The target is a DUF6735 family protein from an unclassified Haladaptatus, possibly a single domain of it. Its binding site is a mostly helical surface that combines aromatic side chains, small residues and an acidic patch.

Target sequence: MGHRALVAYEQADGTFDLHYSQWGALGFRLAYTLAETDPFGPDETVEPTPRATGLSFDVILTDYLDFLLHEAFYVVSPGFDVTAYVPVWFGLETDDEVVGNGALVPVIWRNGTPVDVEYLEGWVDGAKTSLRAHHEQCALTPAAIQEFFAETLPEWFGNDVILASEVR

Starting minibinder, 66 residues: MEPSDEEIEEFAEKLKKRYGKRIEEFAKEEGLSDEEEQELKDSSNDFVDSFAEQLLAFNRERERRR

Here is the predicted structure of the unmutated complex.
Amino acid sequence: MGHRALVAYEQADGTFDLHYSQWGALGFRLAYTLAETDPFGPDETVEPTPRATGLSFDVILTDYLDFLLHEAFYVVSPGFDVTAYVPVWFGLETDDEVVGNGALVPVIWRNGTPVDVEYLEGWVDGAKTSLRAHHEQCALTPAAIQEFFAETLPEWFGNDVILASEVR
Amino acid sequence: MEPSDEEIEEFAEKLKKRYGKRIEEFAKEEGLSDEEEQELKDSSNDFVDSFAEQLLAFNRERERRR
């Protein structure tokens, strides 16, 4: 059990070193606890040994980020600006693909707290409830479900949503 | 940002029009009857209404917690 996160440290050459944190998704706290002087956080909250190095961003989303399992994803720029994302899984059933099948929705901050995460979770739950109830009637293929989310998530949560299908 | 009930209803109408147009195009390409096309539109509209109802119910539940 945990609040699992991946942390992608962008290197000067534009590749990423990918690290894991079992508790790093809790309260999206890595967005404000990681610092250049403490790059893995208090008590090495982020595991200091990378799970992989020299990755492109698209490979992270297609081969490493489990959009169902990971509750947060962080990108650390070379200037040590930390951006937090909520991974949103597009699957409806347990055997649906978990990598390359979702979106990253940026966490919005107000007064030092993450806002709209509860609403995002409710929105996704409502969408999936309706999709499960109607997907056979509407000839909803996995591609059609992906298109539904790809069109509607940015309409509700902004143009900074990153779609796994569109990273190259 | 949390949408109002009015914004949810506006989104639902926008989505019904979007999918209705796509269903019309699909029906033409596949040679569907008028009845088959209307059944698809009704199913799509039921999906959109169900989604909007979920969001409206979620808004009401969050207001009850205040």

Binder helix 1 faces the target's acidic E147, E151 and E155, while helix 2 runs along the target from Y119 to Q137. Throughout, residues numbered above 100 belong to the target and the rest to the binder. All structures and outcomes here come from computation, with no experiment behind them. Each mutant is made from and compared with the reference, the best design so far.

## Mutant 1: N59->L

N59, in helix 2, only grazes target Y119. The N59->L mutant is predicted to lose much of its affinity. No reliable bound structure emerges, and the marginal original contact does not explain so large a loss.

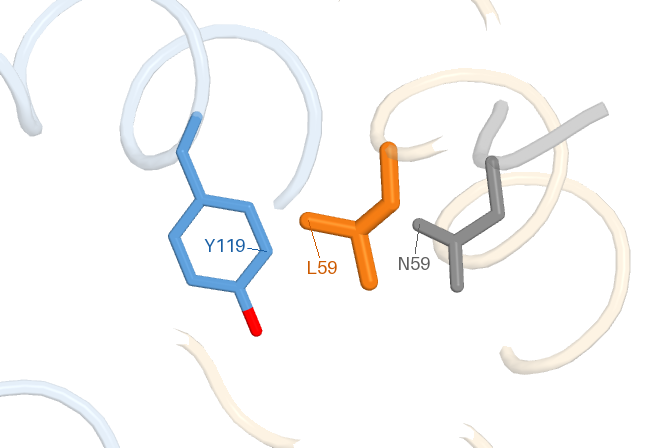
N59->L beside target Y119, with the old side chain gray, the new one orange and target residues blue, as in all close-ups. Dashes in these pictures mark polar contacts in a single prediction; the text goes by what most predictions agree on, which may be fewer bonds.

## Mutant 2: F51->N + F58->Y

In helix 2, F51 lies against target W123, G126, A127 and F148, and its backbone hydrogen-bonds to S130. F58 covers Y119 and G122. The pair is predicted to be strongly unfavorable for binding, and its placement is uncertain. A small amide probably cannot replace a ring among the nonpolar neighbors of position 51, although neither change is tested alone.

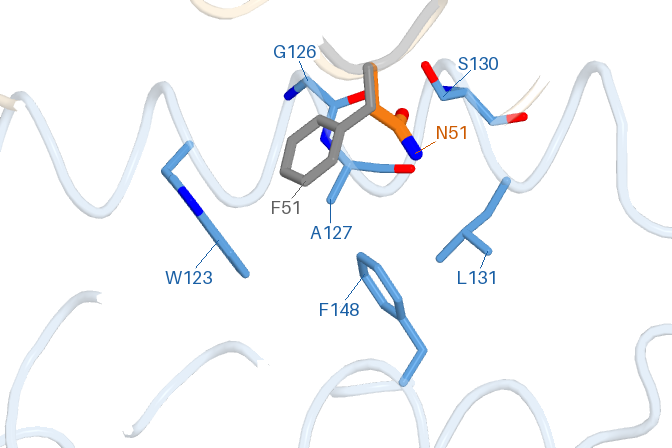
F51->N laid onto the earlier design's pose, among target W123, G126, A127, S130, L131 and F148.

## Mutant 3: L15->K

L15, in helix 1, lightly contacts target F148 and T152. As modelled, L15->K behaves as a severely compromised binder with no well-defined position on the target. Lysine may bring a charge into a sheltered space or disturb the binder's own packing.

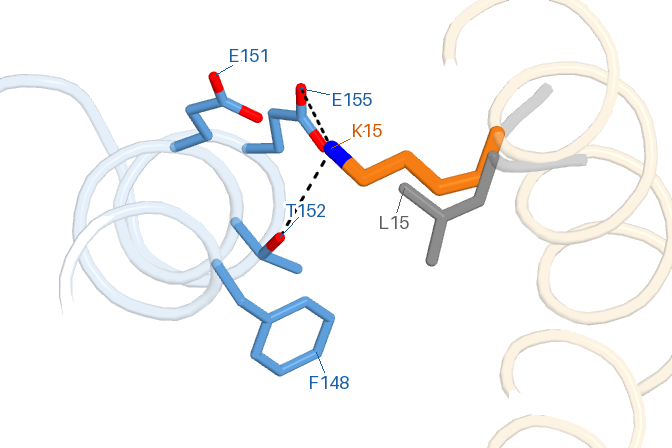
L15->K near target F148, E151, T152 and E155.

## Mutant 4: P3->R + E7->L

P3, in the N-terminal loop, rests on target Y119 and W156, while E7, in helix 1, has no consistent target contact. In silico, affinity declines sharply relative to the reference. The complex is too uncertain to suggest which change is responsible.

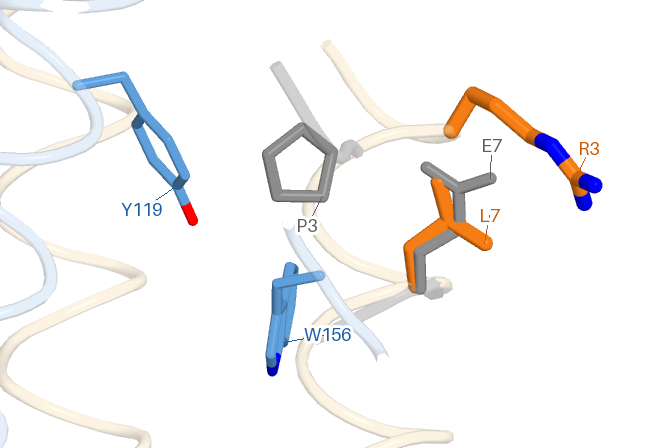
P3->R + E7->L laid onto the earlier design's pose, with target Y119 and W156.

## Mutant 5: P3->R + Q54->N

The same change at P3, beside target Y119 and W156, now accompanies a shortening of Q54, which lies on G126 and T129 from helix 2. Computed against the reference, the outcome is positive for binding, and both changes are carried forward.

R3 rests on W156 and hydrogen-bonds to the backbone of E155 and W156. N54 stays against G126 and hydrogen-bonds to its backbone and to S130, while binder E2 gains contact with Y119. The new hydrogen bonds plausibly help, though neither change can be credited alone. Since R3 is acceptable here, the previous loss probably involves E7->L or the absence of N54.

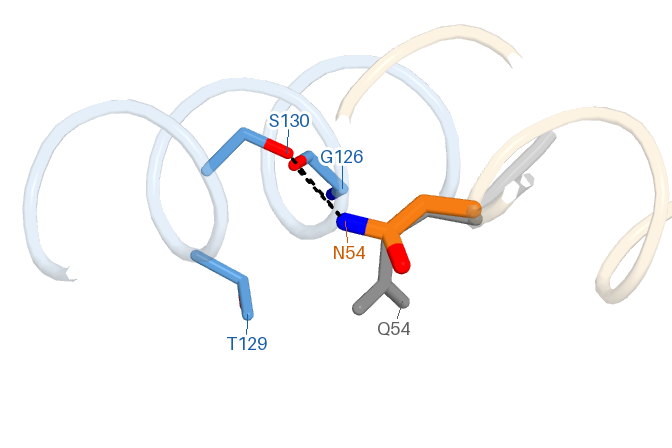
Q54->N with target G126, T129 and S130.

## Mutant 6: F11->Y

F11, in helix 1, sits against target T152 and W156. Predicted engagement of the target intensifies with F11->Y, and this mutant becomes the reference. Y11 keeps those contacts and also touches and hydrogen-bonds to E155, although binder F51 loses contact with G126. The added hydroxyl likely suits a spot where an aromatic surface meets an acidic one.

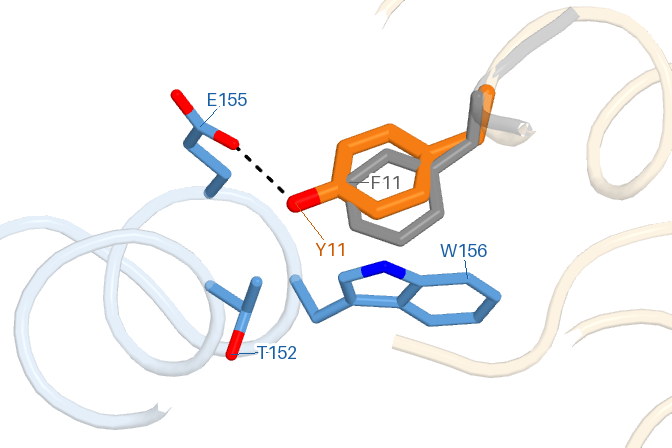
F11->Y with target T152, E155 and W156.

## Mutant 7: R3->Q + S43->M

In the reference, R3 hydrogen-bonds to the target's E155 backbone and rests on W156. S43, in helix 2, touches and hydrogen-bonds to Q137. The mutant is expected to lose a great deal of affinity.

Q3 retains only the W156 contact, and M43 lies on Q137 and C138 without a hydrogen bond. The reference's main-chain hydrogen bond between binder M1 and target W156 also disappears. These polar losses may together outweigh the added packing.

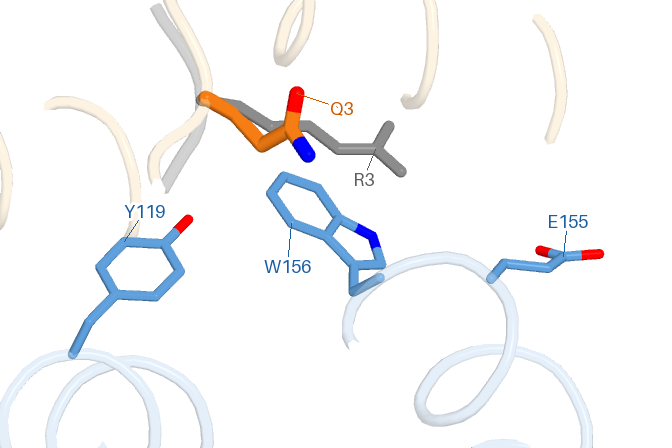
R3->Q with target Y119, E155 and W156.

## Mutant 8: S43->H + F58->L

These changes lie far apart on helix 2, where S43 hydrogen-bonds to target Q137 and F58 covers Y119 and G122. The pair is predicted to be favorable for binding, and both changes enter the reference.

H43 lies against Q137 and hydrogen-bonds to its backbone, while L58 keeps the partners of F58. Histidine's longer reach or leucine's smaller bulk may improve the fit, but their contributions are not separated.

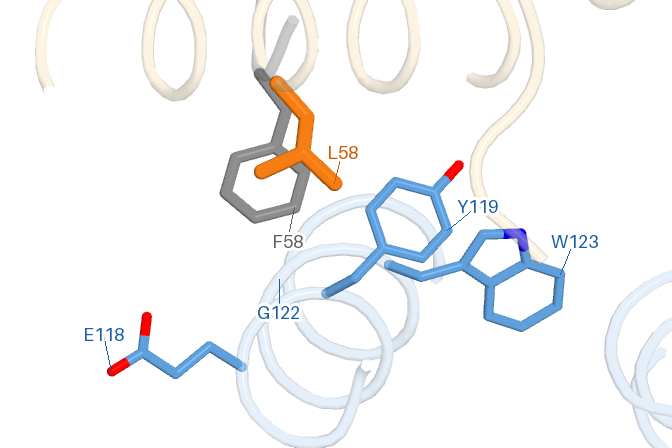
F58->L with target E118, Y119, G122 and W123.

## Mutant 9: R3->F + F47->V

R3 contacts target E155 and W156, and F47, in helix 2, nestles among S130, L131, H134 and F148. The mutant behaves in the prediction as a much poorer binder, without a dependable bound structure. Valine probably underfills the space around position 47, and phenylalanine cannot supply arginine's side-chain hydrogen bond. Either could contribute.

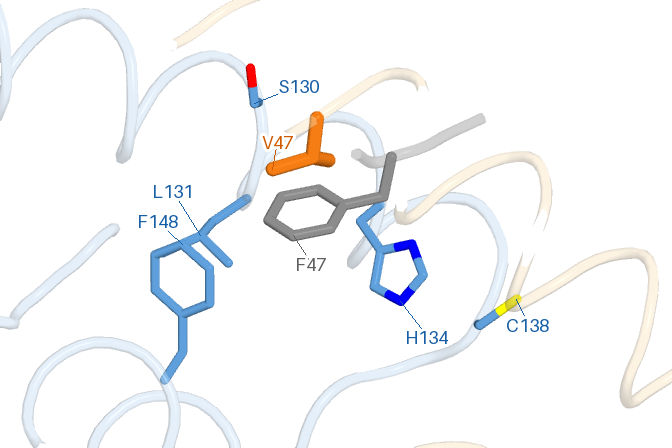
F47->V with target S130, L131, H134, C138 and F148.

## Mutant 10: E2->L + Y11->L

Loop residue E2 touches target Y119, while Y11 spans T152, E155 and W156 and hydrogen-bonds to E155. In silico, affinity falls far below that of the reference.

L2 still touches Y119, but L11 reaches only W156, and binder M1 loses its bond to W156. New contacts from R3 to the W156 backbone and from F51 to G126 do not compensate. Removal of the tyrosine is the likelier cause, though it is not isolated.

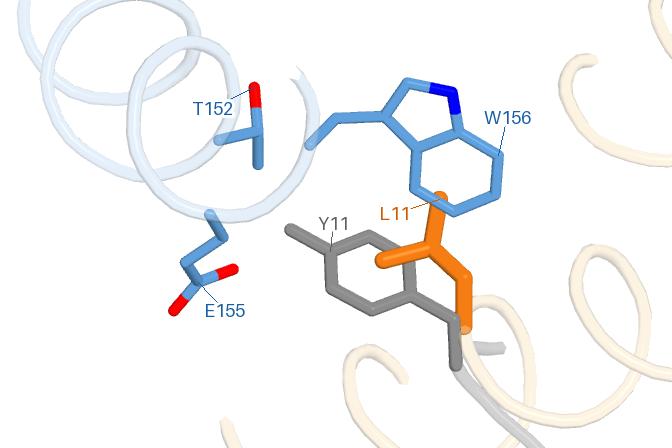
Y11->L with target T152, E155 and W156.

## Mutant 11: H43->F + R62->M

H43 hydrogen-bonds to the backbone of target Q137, and R62, late in helix 2, leans on Y119. The computed outcome is about flat for binding, so the reference stays.

F43 lies across H134, Q137 and C138, M62 keeps the Y119 contact, and binder L58 gains W123. Broader packing may offset the lost hydrogen bond, and a charge at position 62 appears dispensable in this pairing.

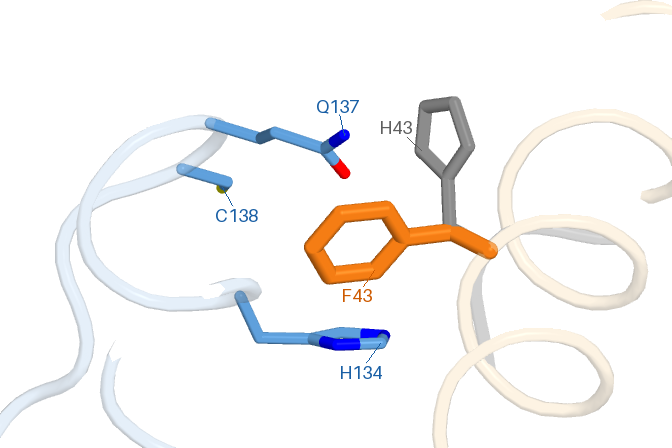
H43->F with target H134, Q137 and C138.

## Mutant 12: M1->S + Y11->L

M1 shares a main-chain hydrogen bond with target W156, and Y11 contacts T152, E155 and W156. Modelled engagement of the target wanes.

S1 hydrogen-bonds to D116 and W156 and lies against D116 and F157, while F51 regains G126. L11 again reaches only W156. The loss is milder than in mutant 10, so the serine's contacts may partly offset a cost of removing Y11.

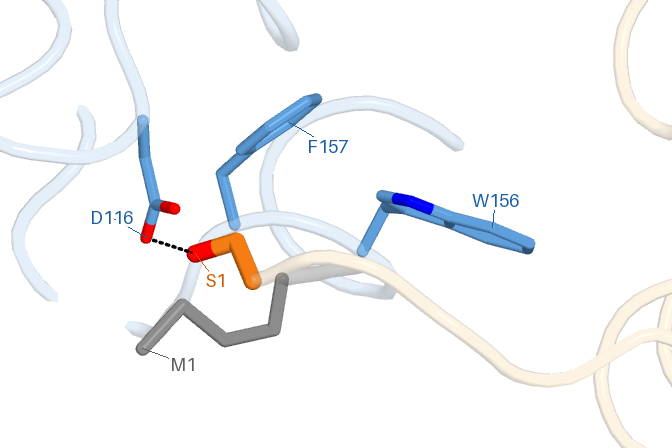
M1->S with target D116, W156 and F157.

## Mutant 13: N54->Y + L55->Y

In helix 2, N54 hydrogen-bonds to target G126 and S130, and L55 sits against W123 and W156. The double tyrosine mutant is predicted to suffer a large loss of affinity.

Y54 touches G126 without hydrogen bonding, while Y55 adds G126 to its packing and bonds to the backbone of W123 and A127. Binder L58 leaves Y119 and G122, and the M1 backbone bond moves from W156 to Y119. The adjacent large rings probably crowd the interface and shift the helix.

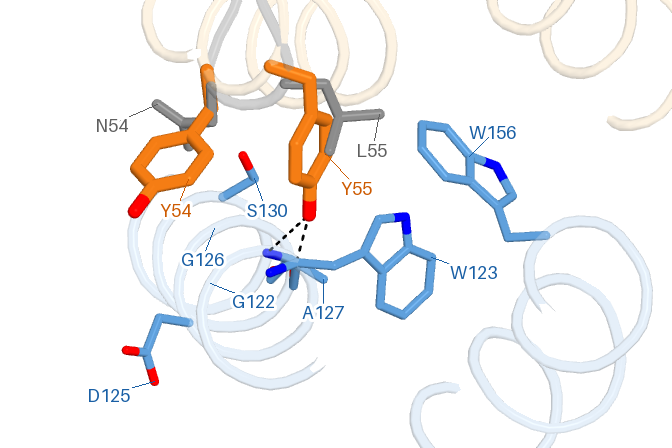
N54->Y + L55->Y with target residues including W123, G126, A127, S130 and W156.

## Mutant 14: L58->I + N59->I

L58 covers target Y119 and G122, and its neighbor N59 just brushes Y119. The pair is computed to be highly unfavorable for binding.

The isoleucines keep those contacts, and binder R62 gains a salt bridge to D116. However, M1 loses W156, E2 loses Y119 and Y11 loses T152. Consecutive beta-branched residues may alter how the helix sits, but the local contacts do not explain the result.

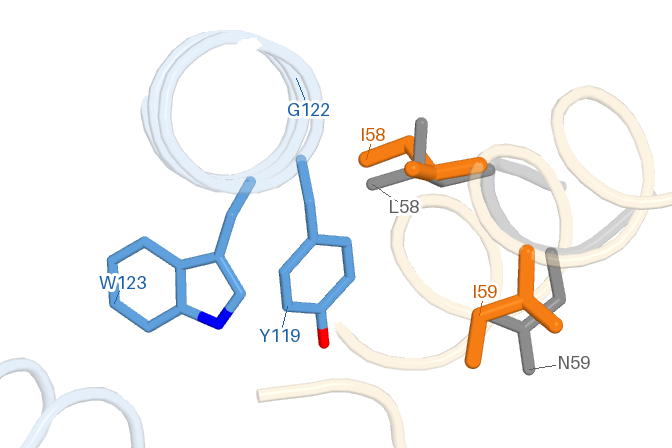
L58->I + N59->I with target Y119, G122 and W123.

## Mutant 15: L40->E + S50->L

In helix 2, L40 makes no lasting target contact, whereas S50 hydrogen-bonds to target S130 through its backbone and side chain. As modelled, the mutant behaves as a binder roughly equivalent to the reference and is not adopted.

E40 also stays off the target, L50 lies against S130, and binder H43 gains C138. Nonpolar contact seems able to stand in for hydrogen bonding here.

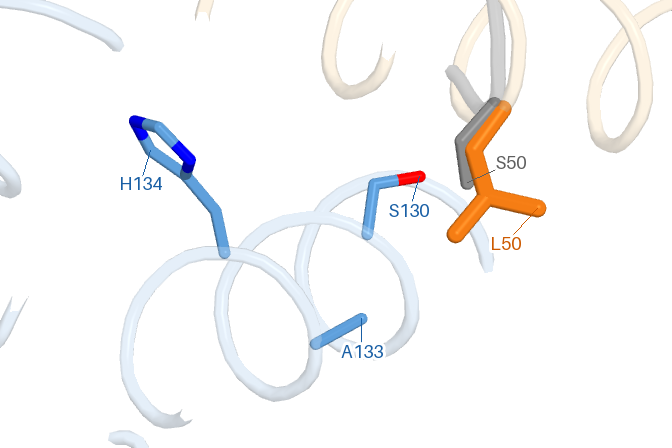
S50->L with target S130, A133 and H134.

## Mutant 16: S50->L + N59->I

S50, the hydrogen-bond partner of target S130, now changes together with N59, at the edge of Y119. In silico, affinity declines relative to the reference.

L50 rests on S130 and I59 on Y119. Binder H43 gains C138 and L58 gains W123, while M1 trades its W156 bond for contact with F157. Because S50->L is tolerated in mutant 15, N59->I is the likelier liability, consistent with the other nonpolar replacements of N59.

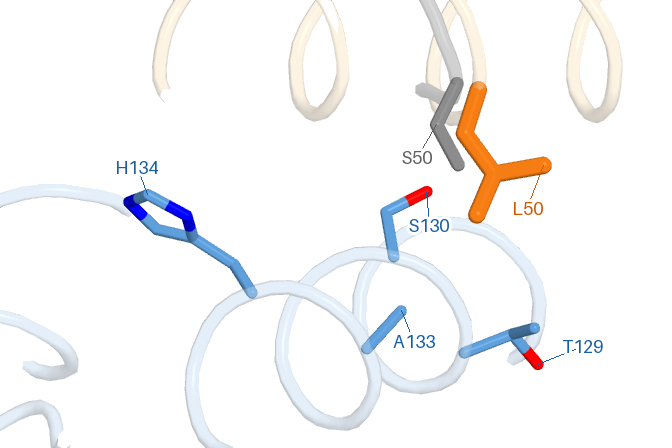
S50->L with target T129, S130, A133 and H134.

## Mutant 17: R3->P + R22->Q

R3 bonds to the target's E155 backbone and rests on W156, and R22, in helix 1, forms a salt bridge with E151. Against the reference, the computed outcome is strongly negative for binding.

The restored proline touches Y119 and W156 but cannot donate a hydrogen bond, and neutral Q22 scarcely reaches E151. Binder M1 loses its W156 bond, although H43 gains C138. Weaker polar anchoring at both changed positions is a plausible cause.

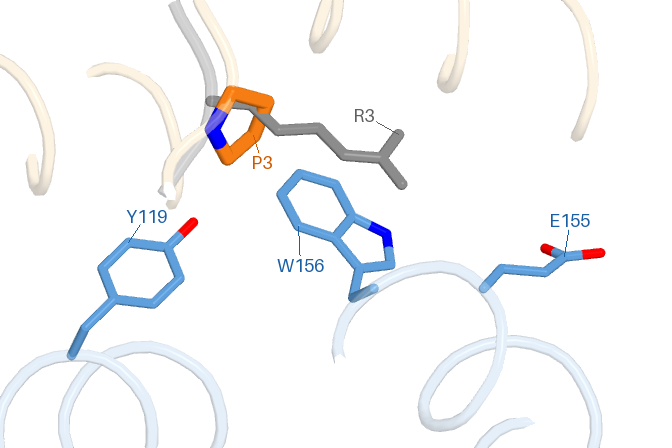
R3->P with target Y119, E155 and W156.

## Mutant 18: I8->F + R22->D

In helix 1, I8 touches target W156 and R22 pairs with E151. Predicted engagement wanes drastically, leaving no trustworthy bound arrangement. Aspartate is likely repelled by the acidic patch, and the larger F8 may also crowd W156.

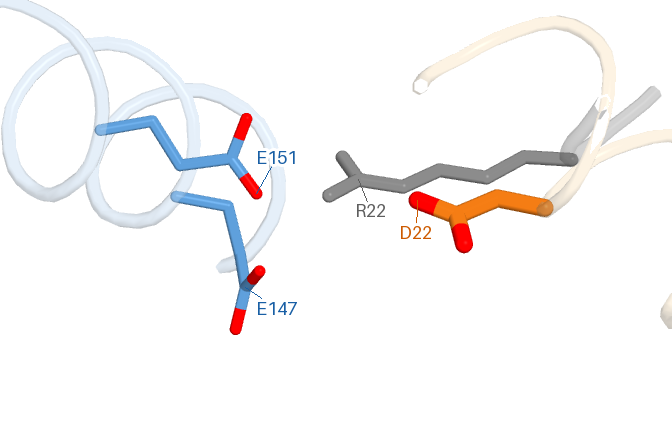
R22->D with target E147 and E151.

## Mutant 19: E2->V + R3->F

In the loop, E2 touches target Y119, and R3 bonds to the E155 backbone while lying on W156. The mutant is expected to lose affinity. V2 and F3 keep the Y119 and W156 contacts, respectively, so the missing hydrogen bond is a likely factor, although E2->V may also contribute.

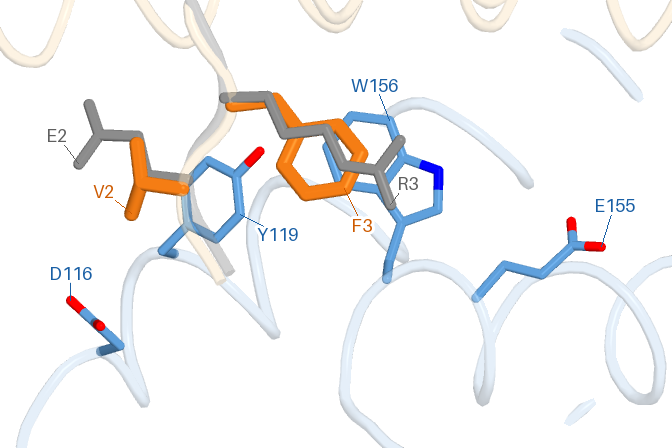
E2->V + R3->F with target D116, Y119, E155 and W156.

## Final design

The best design overall is mutant 8, which carries P3->R + F11->Y + S43->H + Q54->N + F58->L. It is predicted to bind far better than the starting design, and its interface is modelled with confidence.

Final sequence: MERSDEEIEEYAEKLKKRYGKRIEEFAKEEGLSDEEEQELKDHSNDFVDSFAENLLALNRERERRR

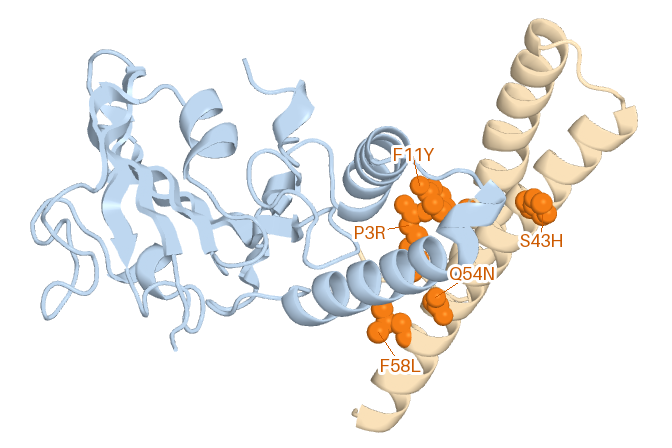
The final complex, with the target pale blue, the binder pale orange and the side chains that differ from the start as orange spheres.

## What the target wants from a binder

The predictions favor a nonpolar face on helix 2, with F47 and F51 against the target surface around W123, L131 and F148, L55 on W123 and W156, and L58 over Y119 and G122. Beside them, a compact hydrogen-bonding residue such as N54 suits G126 and S130. Positions 43, 50 and 62 appear more permissive, accepting histidine or phenylalanine, serine or leucine, and arginine or methionine, respectively.

On helix 1 and the loop, the predictions favor tyrosine at position 11, arginine at position 3 to reach the target's E155 backbone, and positive charges at 18 and 22 facing the acidic patch. Only the tyrosine's benefit is isolated by a single change.

The predictions disfavor lysine at position 15 and leucine or, probably, isoleucine at 59, even though both positions hardly contact the target. With less certainty, because the changes come in pairs, they also argue against small residues at 47 or 51, tyrosines at both 54 and 55, leucine at 11, and removal of the arginines at 3 and 22.